# A helical minibinder against a gammaproteobacterial protein

The surface this binder covers is a stretch of β-sheet with a short turn and a long loop beside it, offering hydrophobic side chains, several arginines and exposed backbone. It belongs to an NADH:ubiquinone oxidoreductase intermediate-associated protein 30 domain-containing protein from Gammaproteobacteria.

Target sequence: MIDFTNTVETKRWRATNDGVMGGLSQGGLTFIDDVSVFSGNISLENNGGFSSIYRPVVPLDRGLDAVSIDFIGDGLTYQMRVAVAINGYRVSYKHEFETQAGIRQSVTLPLGDFKAVFRGRIIQGAPTLKSEDIRQVGFLVTSKQQGPFALTLYTLKFQPTYKEV

Starting minibinder, 94 residues: DKAARELLKDYVSFLKNHGVPKDIVKSLGKVMQEAIDNPSGEAKEESEFDGFNANMMFASMMMVIAQNQAGHIKDKKALAKMLKKIEAFLKASQ

This is the structural model for those sequences.
Amino acid sequence: MIDFTNTVETKRWRATNDGVMGGLSQGGLTFIDDVSVFSGNISLENNGGFSSIYRPVVPLDRGLDAVSIDFIGDGLTYQMRVAVAINGYRVSYKHEFETQAGIRQSVTLPLGDFKAVFRGRIIQGAPTLKSEDIRQVGFLVTSKQQGPFALTLYTLKFQPTYKEV
Amino acid sequence: DKAARELLKDYVSFLKNHGVPKDIVKSLGKVMQEAIDNPSGEAKEESEFDGFNANMMFASMMMVIAQNQAGHIKDKKALAKMLKKIEAFLKASQ
């Protein structure tokens, strides 16, 4: 379980913004009022339009088949991002989740619903995401409307969907 | 980029001719062709791996999908030959 109410956790995250492709968006994870906030500003200039944060994780146990996120969003749709290593080959997956502005929410995303992506586009034919292959987790926001964004994060937890024992 | 275009052509032809479902072949061809056609300067939704450039991510995706589709591919010698081409491209991209 990742606990975003711990400032040590906040410092483990790195930002990647569309500046790597010439964009002007800004964003990152900061610790504000005892919680981590993924926030910044989306710019559509220079074919930009995204901000992301990520951190490496140690290999997870097998048989975790969902991820739960506890947050307060701003009404934008965010992406949970996962990077895997399969026999040394690296692939990224995504799952979107919607937010209601100012409402504390908890969502559970089945790993089987994640889609493989390349440069933001969904790719068919990749293997189903497995917990033991995960090496990096992240969040990404993109918008067709430029402006500020903020996602307050509390917890991120990988777990079995139906079994608690 | 010319090597990437030739590899993509060979890869798509291989998948099509060896029984990989058409929707998968079409999806791969379209997305990878767009990446080759726009190698820089365009912002996309991206996830990032430490130490990987665009060509390495391109080849990694090809490798993982070809291996995942191996159950559709009866000619295992042709599969091994295609995987070797992808691996050679990946090594040359480092």
């Amino acid at each position: 379980m990742i606990d975003f109410t711990n400032t040590v956790e906040t410092k483990r995250w790195r930002a990647t913004n569309d500046g790597v492709m010439g964009g002007l968006s800004q964003g990152g994870l900061t610790f504000i009022d005892d919680v981590s906030v993924f926030s910044g500003n989306i710019s559509l200039e220079n074919n930009g339009g995204f901000s992301s944060i990520y951190r490496p994780v140690v290999p997870l146990d097998r048989g975790l088949d969902a991820v739960s996120i506890d947050f307060i969003g701003d009404g934008l749709t965010y992406q949970m991002r996962v990077a895997v290593a399969i026999n040394g080959y690296r692939v990224s997956y995504k799952h979107e989740f919607e937010t209601q502005a100012g409402i504390r929410q908890s969502v559970t995303l089945p790993l089987g619903d994640f889609k493989a992506v390349f440069r933001g586009r969904i790719i068919q034919g990749a293997p189903t995401l497995k917990s033991e292959d995960i090496r990096q987790v992240g969040f990404l926001v993109t918008s067709k409307q430029q402006g500020p964004f903020a996602l307050t994060l509390y917890t991120l937890k990988f777990q079995p969907t139906y079994k608690e024992v | 980029d010319k090597a990437a275009r030739e590899l993509l052509k060979d890869y798509v032809s291989f998948l099509k001719n060896h029984g990989v479902p058409k929707d998968i072949v079409k999806s791969l061809g379209k997305v990878m062709q767009e990446a080759i056609d726009n190698p820089s300067g365009e912002a996309k939704e991206e996830s990032e791996f430490d130490g990987f450039n665009a060509n390495m991510m391109f080849a990694s995706m090809m490798m993982v999908i070809a291996q995942n589709q191996a159950g559709h591919i009866k000619d295992k010698k042709a599969l091994a030959k295609m995987l070797k081409k992808i691996e050679a491209f990946l090594k040359a991209s480092q």

Nothing here has been measured; both the structures and the effects on binding are computed predictions. Each step makes one or two replacements in the incumbent, the best design so far, and is judged against it.

## 1. Asn68Met

With Asn68Met in place, predicted binding is far weaker than for the starting design, which remains the incumbent. Asn68, on binder helix 4, hydrogen-bonds to the backbone of Gly125 and Ala126 in the target's long loop. Methionine still touches target Pro127 but has no amide to make those bonds, which probably explains the loss.

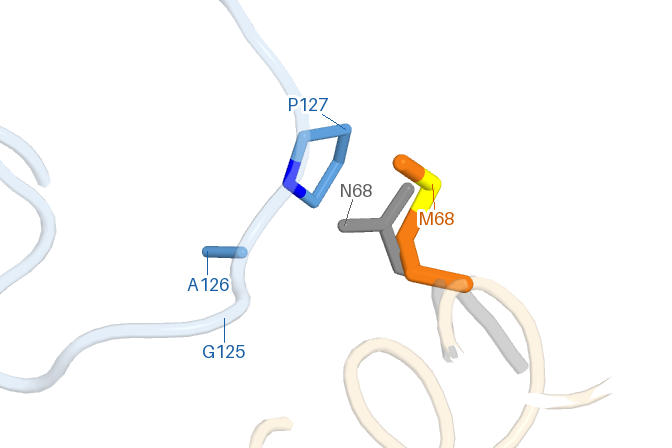
Asn68Met, with the old side chain in gray, the new one in orange, and target Gly125, Ala126 and Pro127 in blue. These views use one predicted model apiece and draw its polar contacts as dashes; a bond that most other predictions lack is treated as absent in the text.

## 2. Phe49Met

It would seem that Phe49Met leaves predicted affinity about where it was, and the incumbent stands. The phenylalanine on helix 3 rests against target Ala83 and Arg90, whereas methionine only grazes Arg90. The contacts do not explain why losing that packing costs so little.

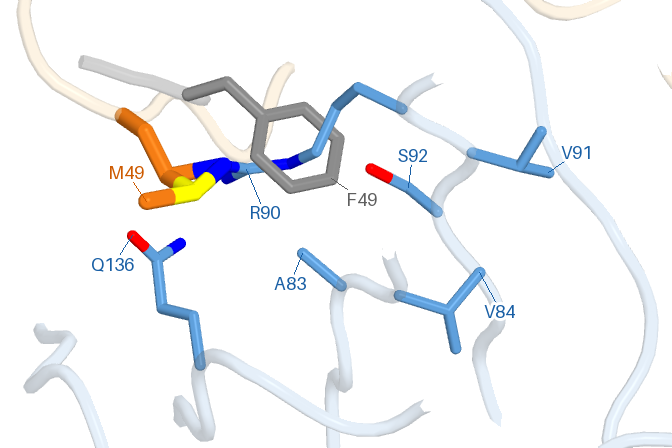
Phe49Met among target Ala83, Arg90, Ser92 and Gln136.

## 3. Met63Leu

The binder is changed by Met63Leu, and modelled binding suffers, so methionine stays. Both side chains reach from helix 4 to target Tyr89, although in the variant binder Ser60 loses touch with target Arg90. A flexible, unbranched chain may fit against the tyrosine ring more easily.

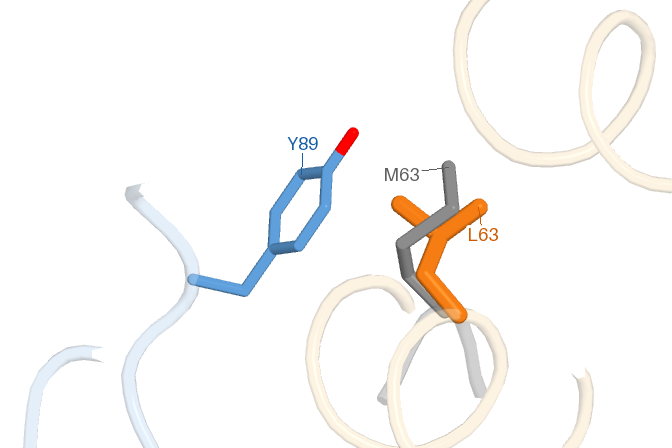
Met63Leu beside target Tyr89.

## 4. Phe58Leu

Here Phe58Leu raises predicted binding and gives a new incumbent. Leucine keeps this helix 4 position in contact with target Phe118. Elsewhere, binder Met32 and Ile65 settle onto target Ile123, while binder Ser27 loses its hydrogen bond to the backbone of target Gln124. The smaller side chain plausibly lets helices 2 and 4 fit more closely around the loop.

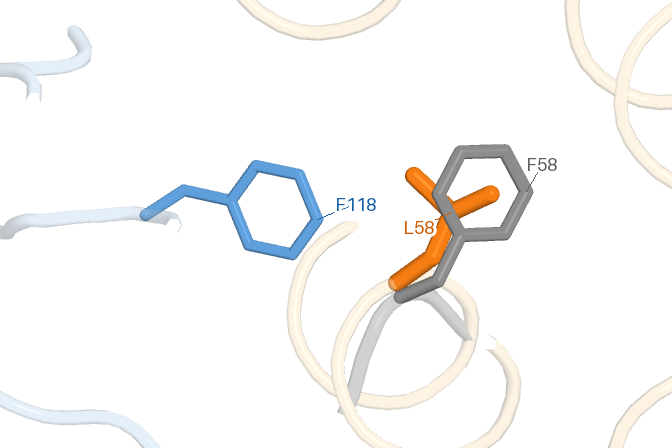
Phe58Leu next to target Phe118.

## 5. Ile65Gly

With Ile65Gly, binding is expected to be far weaker than for the incumbent, and the replacement is dropped. Ile65 on helix 4 lies against target Ile123, Gly125 and Ala126; the variant cannot be placed reliably on the target. Glycine removes the side chain and also tends to destabilize helices, and either effect could contribute.

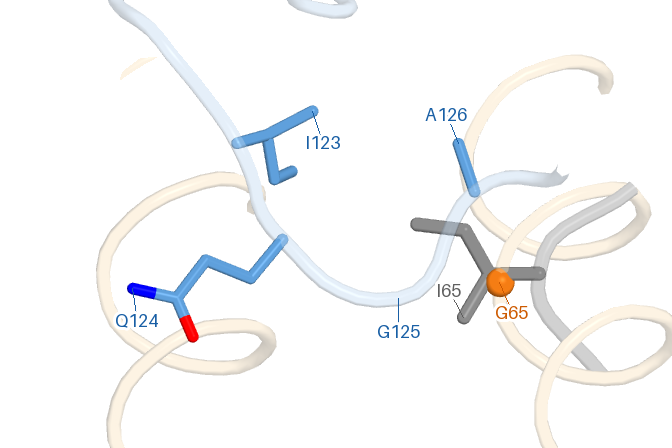
Ile65Gly, with the variant laid onto the earlier design's pose, beside target Ile123 through Ala126.

## 6. Ile36Leu

Ile36Leu appears to leave computed affinity essentially unchanged and is not kept. Neither residue makes a lasting target contact from this spot on helix 2, so exchanging one isomer for the other presumably matters little to the interface.

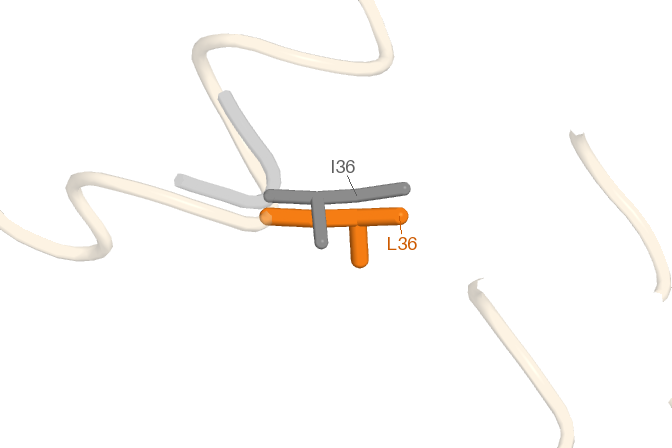
Ile36Leu, with no target residue near enough to be drawn.

## 7. Val64Thr

The replacement is Val64Thr, and the predicted result is impaired binding, so valine stays. From helix 4, Val64 sits among target Ile86, Tyr89, Val91 and Pro127; threonine retains only Val91 and Pro127. The two side chains are nearly the same shape, which suggests that a hydroxyl is poorly suited to this hydrophobic patch.

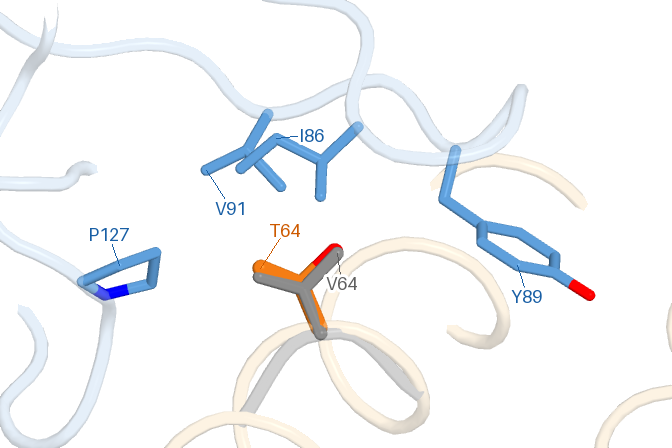
Val64Thr among target Ile86, Tyr89, Val91 and Pro127.

## 8. Pro39Glu and Leu58Trp

Together, Pro39Glu and Leu58Trp lower modelled binding, and neither is carried forward. Binder loop position 39 only brushes target Arg119 with either residue. Trp58 reaches target Arg119 as well as Phe118, but binder Met32 comes off target Ile123. That fits the idea from step 4 that bulk at 58 hinders neighbouring packing, although losing the proline could also be responsible.

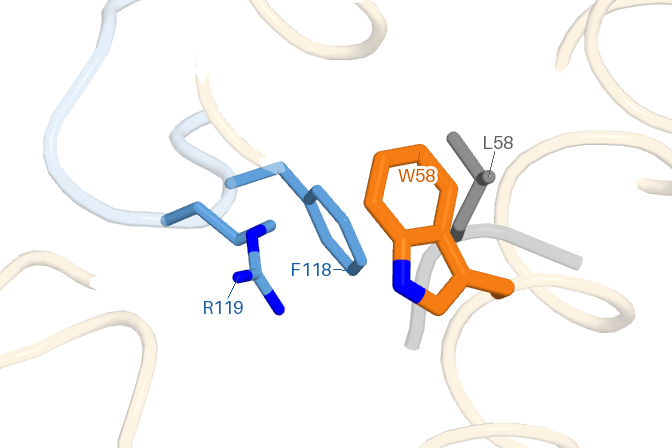
Leu58Trp beside target Phe118 and Arg119.

## 9. Leu28Ser and Val64Trp

With Leu28Ser and Val64Trp in place, predicted binding is weaker, and the incumbent holds. On helix 2, serine gives up the leucine's contact with target Ile123. Trp64 leaves target Tyr89 and extends to Tyr93 and Ala126. The binder shifts, and its Glu34 loses a salt bridge to target Arg121. Crowding at 64, lost packing at 28, or both could be the cause.

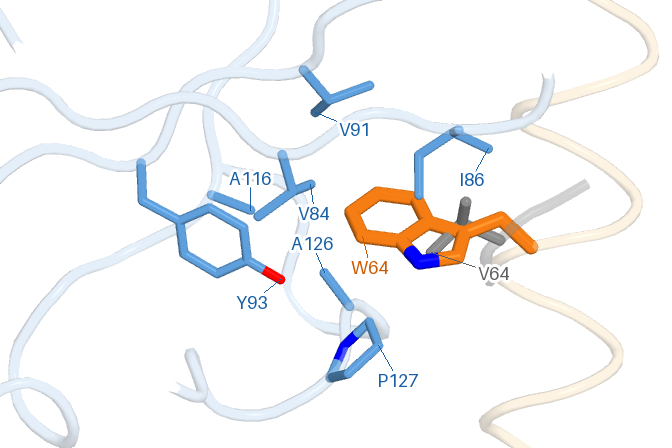
Val64Trp among target Ile86, Val91, Tyr93, Ala126 and Pro127.

## 10. Met57Phe and Asn68Thr

It would seem that Met57Phe with Asn68Thr leaves computed affinity far lower, and both are discarded. In the incumbent, Met57 on helix 4 only skims target Arg90 and Phe118, while Asn68 bonds to the target loop's backbone. The variant has no dependable binding geometry to inspect. Step 1 makes the missing asparagine the likelier cause, but the phenylalanine is not tested alone.

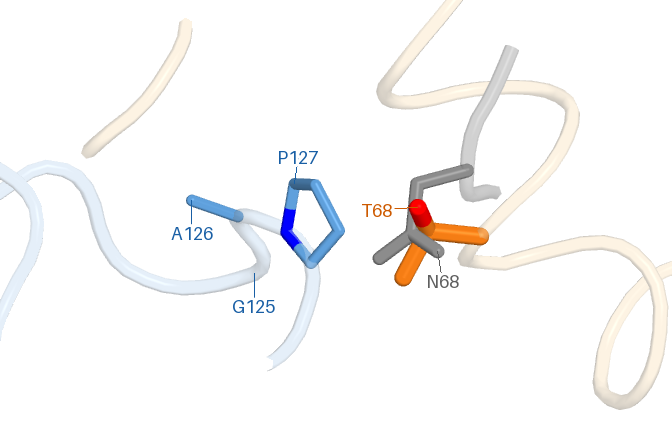
Asn68Thr near target Gly125, Ala126 and Pro127.

## 11. Leu90Met

The binder takes Leu90Met, with no net effect on predicted binding, so leucine remains. Either side chain leans from helix 5 onto target Tyr89, and the two seem to provide equivalent hydrophobic cover.

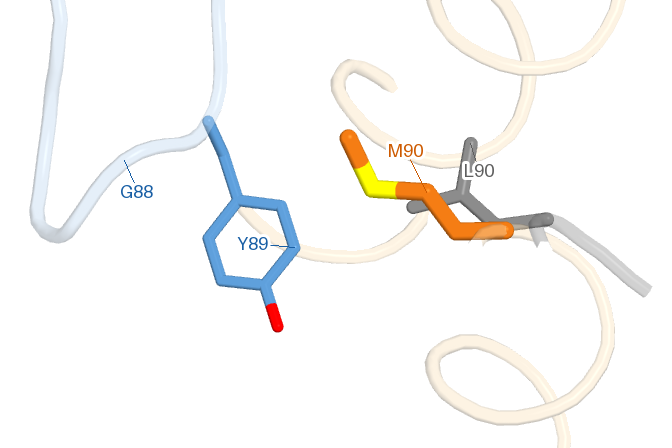
Leu90Met beside target Gly88 and Tyr89.

## 12. Ser40Thr

Here Ser40Thr keeps modelled binding steady and is not adopted. This binder loop residue makes only glancing contact with target Arg119, and threonine adds an equally light touch on target Met21. The extra methyl probably buries too little surface to matter.

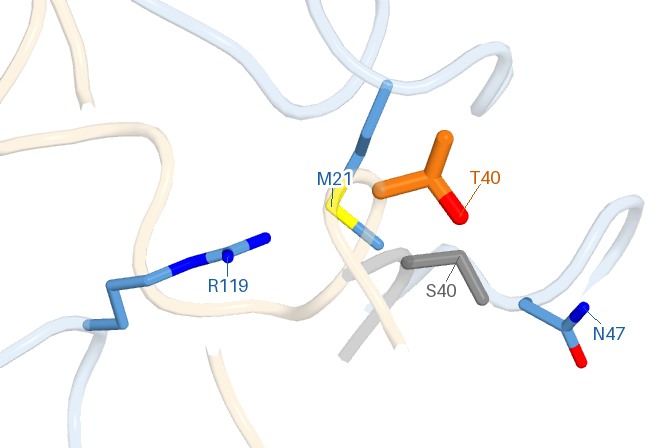
Ser40Thr near target Met21, Asn47 and Arg119.

## 13. Ser60His

With Ser60His in place, predicted binding is stronger, and the variant becomes the incumbent. Ser60 on helix 4 touches target Tyr89. Histidine keeps that contact, lies against target Arg90 and hydrogen-bonds to its backbone. Serine makes such a bond in step 12 without benefit, so the ring's added packing may be important. Changes elsewhere could contribute too, including binder Met32 meeting target Phe118.

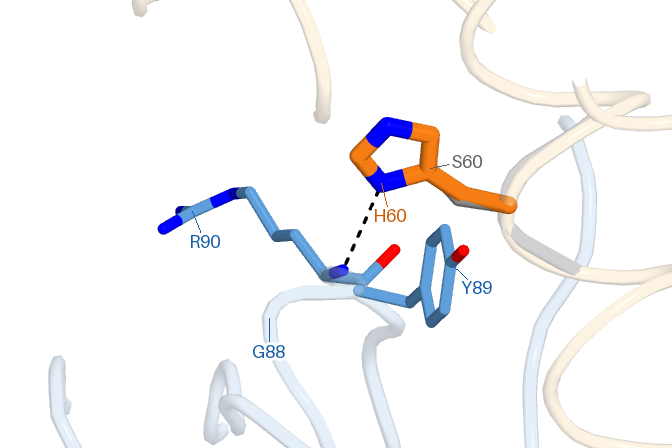
Ser60His alongside target Gly88, Tyr89 and Arg90.

## 14. Glu45Asp

Glu45Asp seems to leave expected affinity much as it was, and glutamate is retained. From helix 3, Glu45 forms a salt bridge with target Arg81 and lies against Phe50, Arg81 and Leu140. The shorter aspartate keeps only the salt bridge. Binder Glu48 meanwhile picks up polar contacts with target Tyr54 and Arg81, which may compensate.

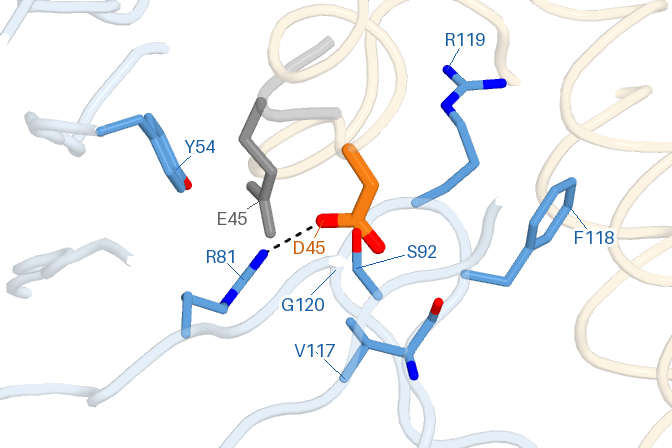
Glu45Asp with target Tyr54, Arg81, Ser92 and Val117 through Gly120.

## 15. Leu28Met and Gln67Thr

The binder is changed by Leu28Met and Gln67Thr, with no net effect on computed binding, and the incumbent stays. Methionine preserves the contact with target Ile123. On helix 4, threonine loses the glutamine's hydrogen bond to target Asn87 and scarcely reaches that residue. Either the bond is worth little or the replacements offset each other.

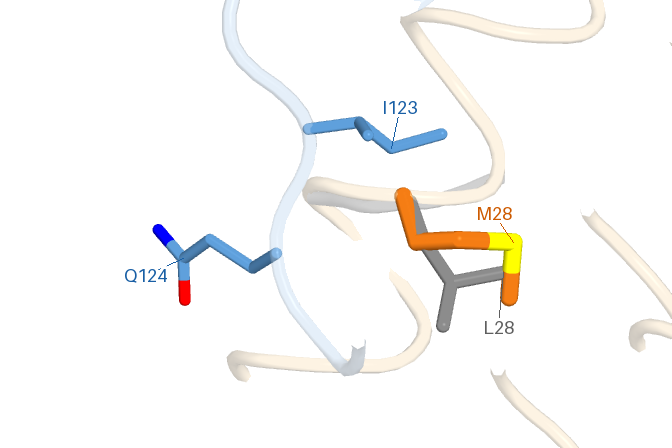
Leu28Met beside target Ile123 and Gln124.

## 16. Leu28Val and Asp50Leu

Here Leu28Val and Asp50Leu raise predicted binding, and both are kept. Valine still meets target Ile123. Asp50 on helix 3 has no persistent target contact in the incumbent, whereas leucine nestles against target Arg90 and Val91. Binder Phe49 and His60 give up their packing against that arginine, and binder Ser27 regains its bond to target Gln124. New hydrophobic burial at 50 is an attractive explanation, but neither replacement is tested alone.

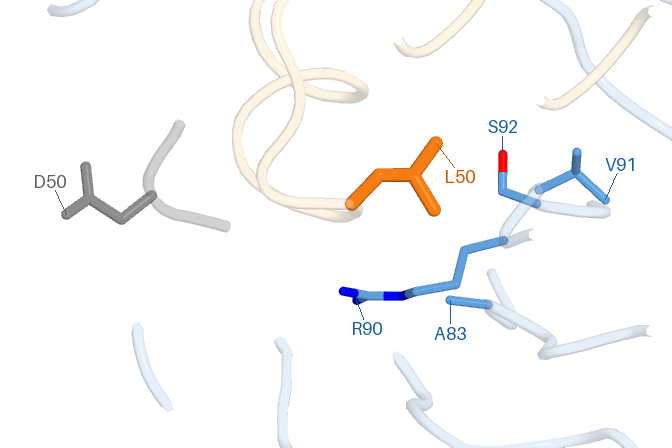
Asp50Leu, with the old binder laid onto the new pose, beside target Ala83, Arg90, Val91 and Ser92.

## The best design and what the target wants

The best design of the series comes from step 16 and carries Leu28Val, Asp50Leu, Phe58Leu and Ser60His. It is predicted to bind far better than the starting design, and its interface is modelled with confidence.

Final sequence: DKAARELLKDYVSFLKNHGVPKDIVKSVGKVMQEAIDNPSGEAKEESEFLGFNANMMLAHMMMVIAQNQAGHIKDKKALAKMLKKIEAFLKASQ

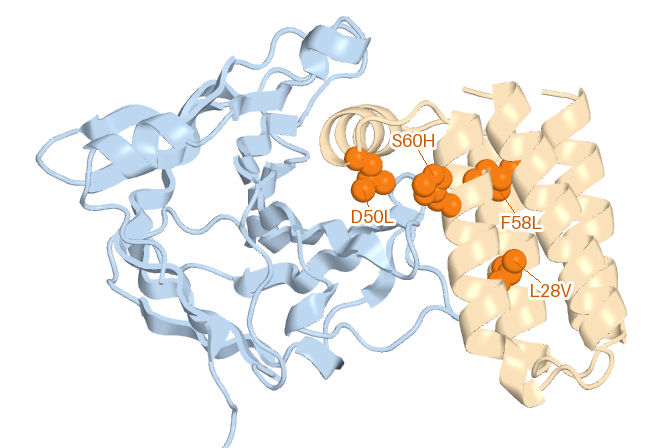
The whole final complex, with the target in pale blue, the binder in pale orange and the side chains that differ from the start as orange spheres.

Along the target's long loop, the predictions favor hydrophobic packing combined with hydrogen bonds to the backbone. Binder Asn68 bonds to target Gly125 and Ala126, while binder Val31, Met32, Met61 and Ile65 gather around target Ile123. Leucine is preferred to phenylalanine at binder position 58, facing target Phe118. At binder position 28, valine, leucine and methionine all maintain contact with the loop.

Along the target strand from Tyr89 to Val91, they favor a binder with a small nonpolar valine at 64, a flexible methionine at 63 and a histidine at 60 that can both pack and hydrogen-bond. Leucine at 50 is favored in combination with valine at 28, and either acidic residue at 45 can pair with target Arg81. Binder Phe49 tolerates methionine early on, but it lies much more broadly across the sheet in the final model, so that tolerance may not carry over.

The predictions argue most strongly against removing the binder's amide at 68 or putting glycine at 65, and also against threonine at 64 or leucine at 63. Tryptophan at 58 or 64 and serine at 28 deserve caution, though each is seen only alongside another replacement.